# A nanobody against a Cry22Aa Ig-like domain-containing protein

The starting design is a 116-residue nanobody whose CDR loops lie across strands and adjoining loops of its target, a pesticidal crystal protein Cry22Aa Ig-like domain-containing protein from Bacillota. All structures and outcomes here are predictions, not measurements.

Target: MELSEREQEILKLYRADKKRKRKKRITLIMLLLLLSIGGYGVYRYVQSMPTAPKEKIEEKPTDTVKPNITLTTEKIEIFKGEDIAYEKYIKEAMDDKDGDLSEKVNFNKIDANEVGEYEVHYRVKDKAGNESSATLKVVVKEKEKPKEKPKEEVVEQPVQQVPQQEQQQTLPPQPQPAPPVTKYFMFTDGYTMDNVTSACQNELVASGRAGVCTPIQDASGIYTGMRLDLY

Starting design: QVQLQESGGGLVQPGGSLRLSCAASGDISRLYSTGWYRQSPGKQRELVATIWNDGGTYHVYSVKGRFTISRENAKNAWYLQMNSLKPEDTGVYYCHAADRGGRLSWGQGTQVTVSS

Numbering runs sequentially along each chain, following no antibody scheme. In CDR3, Gly101, Gly102 and Leu104 pair backbone to backbone with target Asp111, Glu119 and Glu117 respectively, while Arg103 forms a salt bridge with target Glu114. In CDR1, Tyr32 rests on target Asn108 and His121. CDR2 sets Trp52 and Asp54 against target Arg123, and Tyr58 against target Ser133.

## Candidate 1

The binder receives one substitution, Ser33 to Asn, where CDR1 grazes target His121. The predicted outcome for binding is a large decline.

No reliable pose emerges. The larger side chain may fit poorly among its present neighbours, but so faint a contact does not explain the loss.

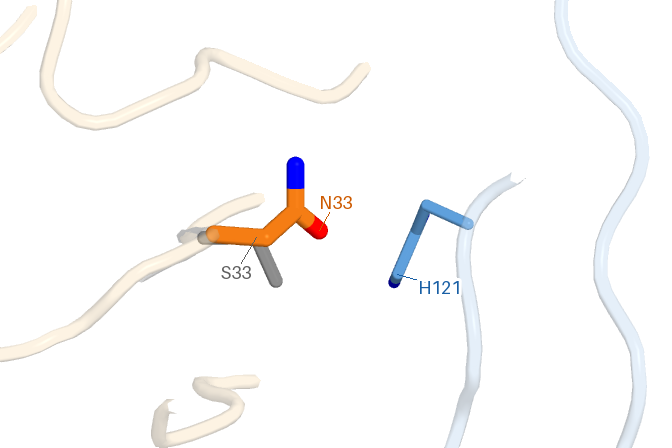
Ser33 to Asn overlaid on the earlier pose near target His121, with the old side chain gray, the new one orange and the target blue. These views use one predicted model apiece and draw its polar contacts as dashes; the discussion ignores those that don't recur across predictions.

## Candidate 2

The substitutions are Asp54 to Glu, Arg100 to Tyr, Gly102 to Ile and Arg103 to Asp. Asp54 and Arg103 form salt bridges with target Arg123 and Glu114, Arg100 brushes target Lys109, and Gly102 bonds to the backbone of target Glu119. The model says this set greatly weakens the interface.

The binder's placement becomes uncertain. Asp103 could repel target Glu114 and isoleucine could crowd the backbone pairing, though neither is tested alone.

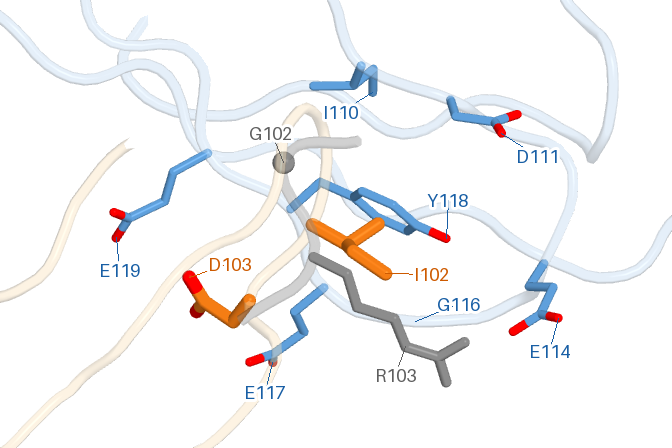
Arg103 to Asp and Gly102 to Ile overlaid on the earlier pose, near target Glu114, Tyr118 and Glu119.

## Candidate 3

Arg103 to Ser replaces the CDR3 residue that engages target Glu114, Tyr118 and the Val115 backbone. In simulations, the variant binds far less favorably than the best design so far.

It finds no dependable pose. Serine lacks arginine's charge and reach, so it probably cannot maintain those contacts.

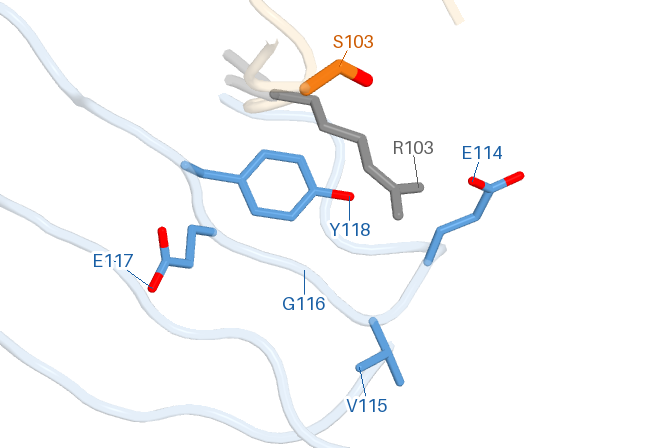
Arg103 to Ser overlaid on the earlier pose, near target Glu114, Val115 and Tyr118.

## Candidate 4

This candidate combines Ser33 to Tyr, Tyr58 to Phe, Gly101 to Tyr and Gly102 to Met, at positions touching target His121, Ser133, Asp111 and Glu119 respectively. Computationally, it binds very unfavorably compared with the best design so far.

The complex is poorly defined. Replacing both glycines with bulky residues may keep CDR3 from reaching the target's backbone.

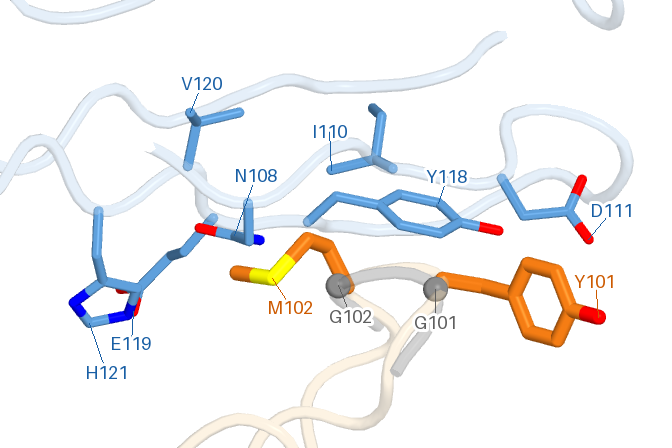
Gly101 to Tyr and Gly102 to Met overlaid on the earlier pose, near target Asp111, Tyr118 and Glu119.

## Candidate 5

The change is Leu104 to Pro. The leucine lies along target Glu117, Tyr118 and Glu119, sharing a backbone hydrogen bond with the first. The predicted outcome for binding is essentially no change, and the starting design stays.

The binder adopts a different pose, with Pro104 against target Lys109. Proline has no backbone NH to donate, which may disfavor the original strand pairing.

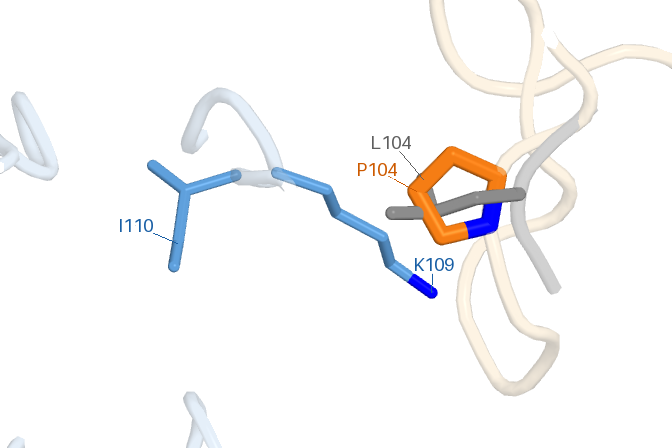
Leu104 to Pro near target Lys109 and Ile110, with the old binder overlaid on the new pose.

## Candidate 6

Ser33 to Asn returns alongside Trp52 to Phe, Arg100 to Asn and Leu104 to Phe. Ser33 and Arg100 graze target His121 and Lys109. Trp52 covers target His121, Arg123 and Ser133, and Leu104 spans target Glu117 through Glu119. The model says the combination strengthens the interface, and all four substitutions carry forward.

In a shifted pose, Asn33 meets target His121, Phe52 rests on target Arg123, the Asn100 backbone bonds to target Asn108, and Phe104 covers the same stretch as leucine. His96 replaces Tyr37 in bonding to target Glu119, while the Gly101 backbone bond and Arg103 salt bridge disappear. Asn33, harmful alone, may benefit from room left by the smaller Phe52, but no single substitution can be credited.

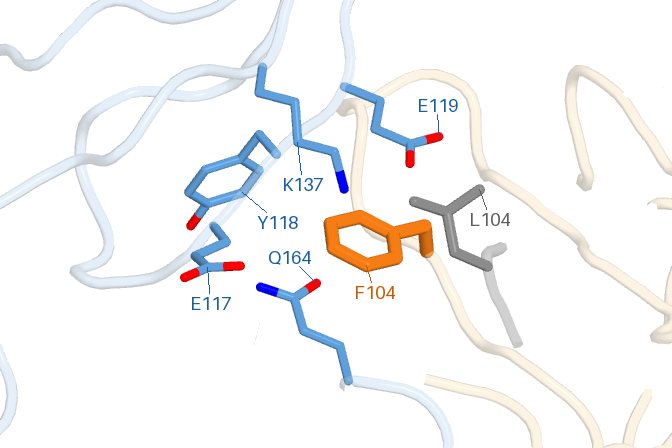
Leu104 to Phe beside target Glu117, Tyr118 and Glu119.

## Candidate 7

His96 to Arg alters the CDR3 residue now hydrogen-bonded to target Glu119. In simulations, this variant binds much less favorably than the best design so far.

No convincing pose remains. Although its charge complements glutamate, arginine may be too long for this space.

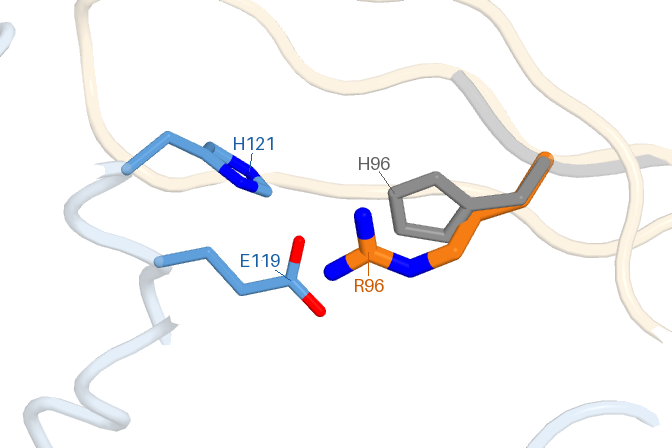
His96 to Arg overlaid on the earlier pose, near target Glu119 and His121.

## Candidate 8

The substitutions are Tyr32 to Asn, Tyr58 to Val, Asp99 to His and Phe104 to Met. Tyr32 contacts target Asn108, His121 and Arg123, and Tyr58 meets target Lys66 and Ser132. Asp99 skims target Asn108, while Phe104 covers target Glu117 through Glu119. Computationally, binding compares very unfavorably with the best design so far.

The binder cannot be placed reliably. Removing three aromatic rings plausibly strips packing from every CDR.

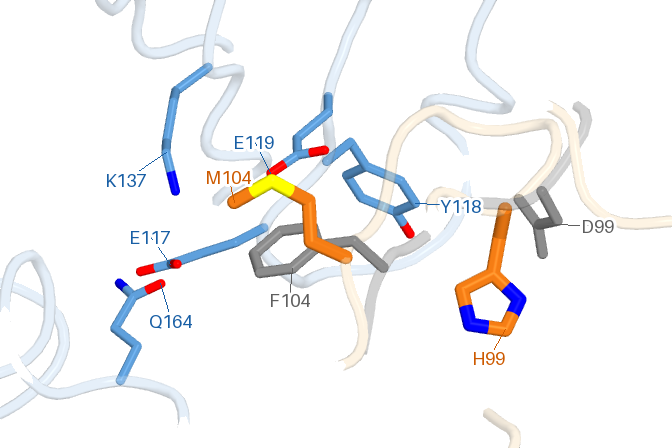
Phe104 to Met and Asp99 to His overlaid on the earlier pose, with target Glu117, Tyr118 and Glu119.

## Candidate 9

A single change, Gly102 to Lys, falls where CDR3 pairs with the backbone of target Glu119. The predicted outcome for binding is a steep decline.

No trustworthy pose results, despite nearby target acids that might welcome lysine. The close backbone approach probably leaves little room for a side chain.

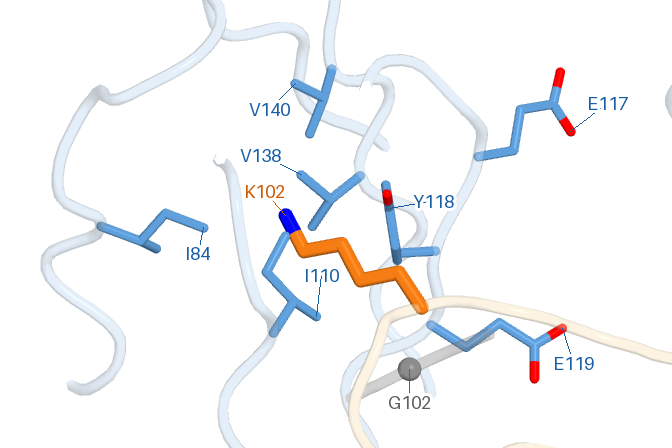
Gly102 to Lys overlaid on the earlier pose, near target Ile110, Tyr118 and Glu119.

## Candidate 10

Tyr58 to Asp replaces a CDR2 residue that hydrogen-bonds to target Lys66 and leans on it and target Ser132. The model says this greatly strengthens the interface, so Asp58 carries forward.

Asp58 forms a salt bridge with target Lys66 and hydrogen-bonds to the side chain and backbone of target Ser133. The pose shifts, letting the His59 backbone bond to target Lys66 while Arg103 regains target Glu114 and bonds to target Tyr118. A compact carboxylate seems to suit this polar, positively charged patch better than a ring.

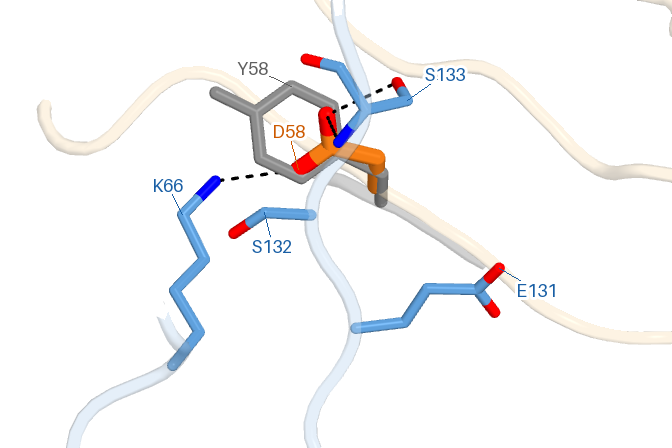
Tyr58 to Asp near target Lys66, Ser132 and Ser133, with the old binder overlaid on the new pose.

## Candidate 11

This candidate makes Tyr32 to Thr, Thr57 to Leu, Gly102 to Ala and Phe104 to Tyr. Tyr32 rests on target Asn108, His121 and Arg123, Thr57 grazes target Glu131, and Gly102 and Phe104 line the target's Glu119 strand. In simulations, it binds far less favorably than the best design so far.

Ala102 keeps the backbone bond and Tyr104 adds a hydrogen bond to target Glu117. However, the pose shifts, Thr32 makes no lasting contact, and Asn100 loses its bond to target Asn108. The missing Tyr32 ring is a likely contributor.

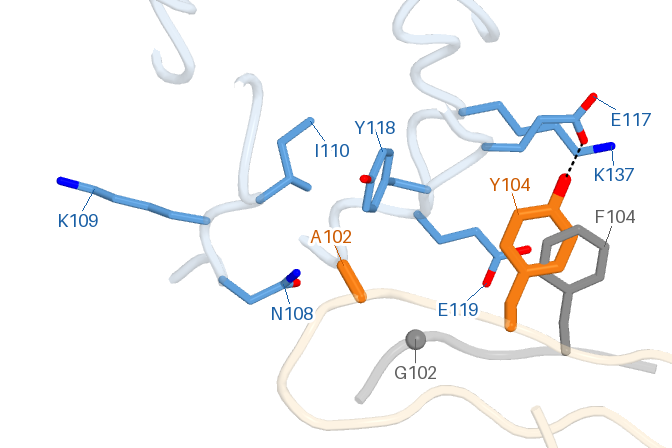
Gly102 to Ala and Phe104 to Tyr beside target Ile110, Glu117, Tyr118 and Glu119.

## Candidate 12

The substitutions are Tyr32 to Ile, Asn33 to Leu, Phe52 to Leu and Arg103 to Lys. The first three positions together cover target Asn108, His121, Arg123 and Ser133, while Arg103 holds target Glu114 and Tyr118. Computed binding is much poorer than for the best design so far.

Ile32 reaches only target Asn108, Leu33 stays on target His121, and Leu52 keeps only target Arg123. Lys103 touches target Tyr118, but the salt bridges from binder positions 54 and 103 vanish as the pose shifts. Reduced reach at several sites may loosen the fit.

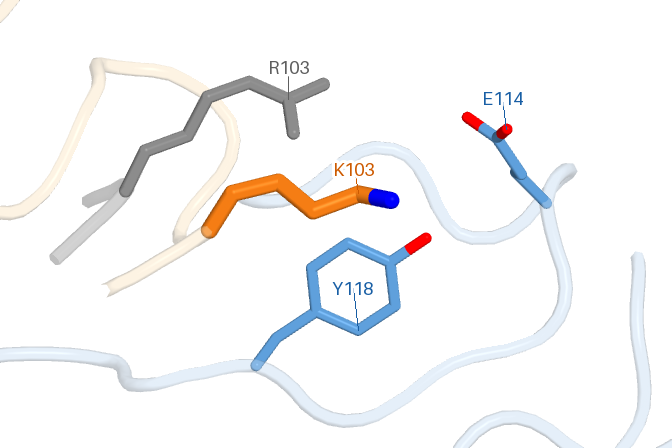
Arg103 to Lys beside target Glu114 and Tyr118.

## Candidate 13

The binder receives Tyr32 to Val, Phe52 to Met, Asp58 to Leu and Arg103 to Lys. Both old rings contact target Arg123, Asp58 bonds to target Lys66 and Ser133, and Arg103 pairs with target Glu114. The predicted outcome for binding is a large decline.

Here Lys103 keeps the salt bridge and Met52 stays on target Arg123. Val32 loses steady contact, Leu58 merely brushes target Glu131 and Ser133, and Asp54 loses its salt bridge. Weaker CDR1 packing and lost CDR2 polar bonds probably both contribute.

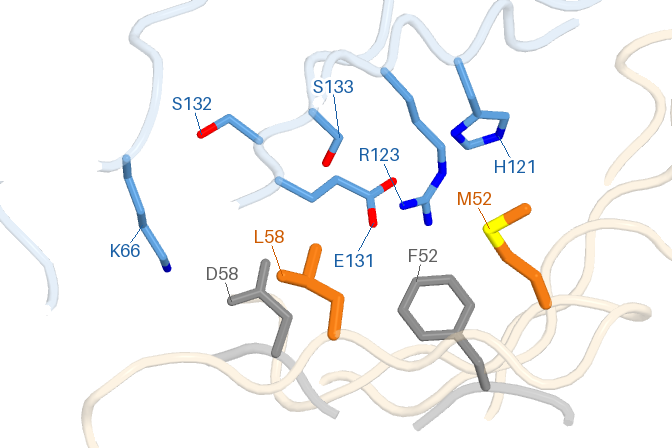
Asp58 to Leu and Phe52 to Met beside target Lys66, Arg123, Glu131 and Ser133.

## Candidate 14

The substitutions are Thr50 to Ala, Asp54 to Pro, His59 to Tyr and Asn100 to Asp. Thr50 skims target Ser133, Asp54 pairs with target Arg123, and the His59 and Asn100 backbones bond to target Lys66 and Asn108. The model says this set weakens the interface.

Ala50 has no stable contact, Tyr59 preserves its backbone bond, and Asp100 only grazes target Asn108 and Lys109. Pro54 offers target Arg123 a backbone hydrogen bond, which may be a poor exchange for a salt bridge.

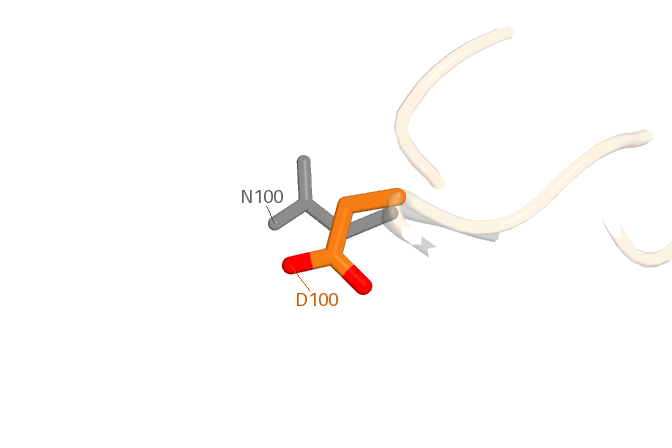
Asn100 to Asp, with the old binder overlaid on the new pose and no target residue near enough to draw.

## Candidate 15

This candidate combines Phe52 to Leu, Gly101 to Glu, Arg103 to Tyr and Phe104 to Glu. Phe52 contacts target Arg123 and Ser133, while the three CDR3 residues face target Asp111, Glu114 and Glu117 through Glu119. In simulations, it binds far less favorably than the best design so far.

Its pose is unresolved. Adding acids and removing arginine likely makes CDR3 repel this acidic surface.

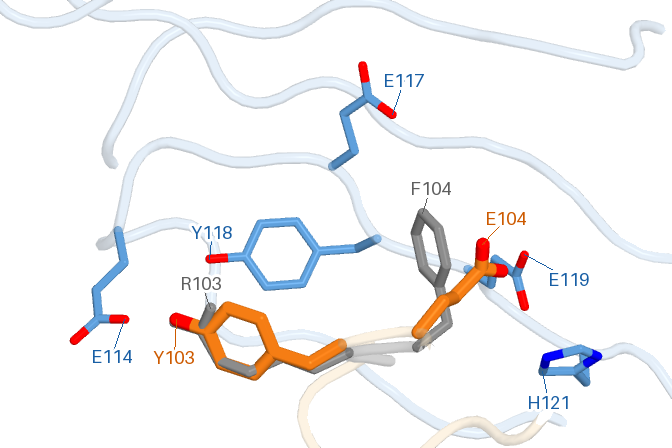
Phe104 to Glu and Arg103 to Tyr overlaid on the earlier pose, near target Glu114, Glu117, Tyr118 and Glu119.

## Candidate 16

The substitutions are Thr34 to Val, Ala98 to Val, Asp99 to Thr and Gly101 to Arg. Thr34 has no consistent target contact. Ala98 lightly touches target Glu119 and His121, Asp99 grazes target Asn108, and Gly101 skims target Asn108 through Asp111 and Tyr118. Computationally, this binder compares favorably with the best design so far, and all four substitutions are kept.

Arg101 forms a salt bridge with target Asp111 and Val98 settles against target His121, while Val34 and Thr99 add no contacts. The shifted pose brings Tyr32 onto target Phe107 but costs Asn100 its backbone bond. Better charge matching and closer packing may share the credit.

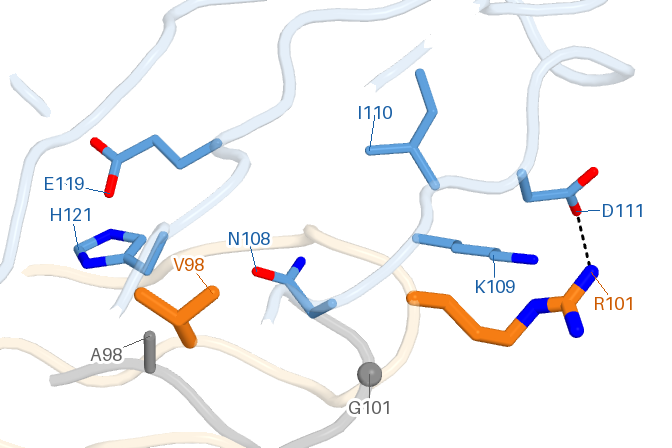
Gly101 to Arg and Ala98 to Val beside target Asp111, Glu119 and His121.

## The resulting design

Candidate 16 is the overall best, combining its substitutions with those of candidates 6 and 10. It is predicted to bind far better than the start, with a confidently modelled interface.

Final design: QVQLQESGGGLVQPGGSLRLSCAASGDISRLYNVGWYRQSPGKQRELVATIFNDGGTDHVYSVKGRFTISRENAKNAWYLQMNSLKPEDTGVYYCHAVTNRGRFSWGQGTQVTVSS

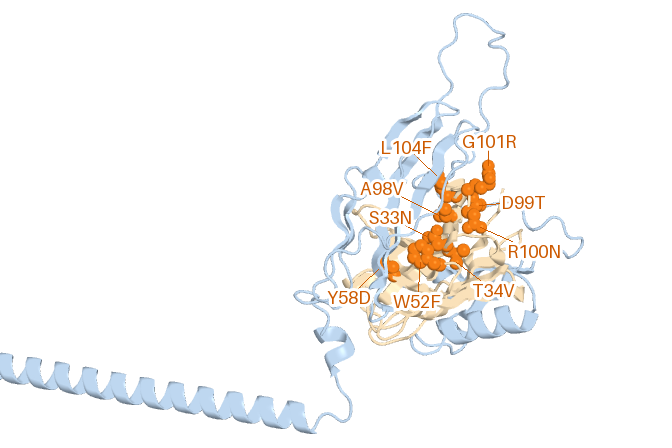
The final complex, with the target pale blue, the binder pale orange and side chains that differ from the start as orange spheres.

## What this target wants

Against the target's acidic patch, the predictions favor a CDR3 with Arg101 facing target Asp111 and Arg103 facing target Glu114 and Tyr118. Alongside them, Gly102 permits close backbone pairing, Phe104 covers the strand, and His96 bonds to target Glu119.

In CDR2 they favor the opposite charge, with Asp54 at target Arg123 and Asp58 at target Lys66 and Ser133. Asp58 is the only gain traced to a single substitution. Between the charged regions, aromatic Tyr32 and Phe52 and compact Asn33 and Val98 cover the surface around target His121 and Arg123, although their support comes from combined changes. Framework contacts, such as Leu11 on target Met193, Pro215 and Tyr223, remain untested.

The predictions argue against serine at binder position 103 and against long basic residues at 96 or 102, however inviting the nearby acids look. Less directly, they disfavor removing the Tyr32 ring, placing aliphatic residues at 58, and adding acids at positions 101, 103 and 104.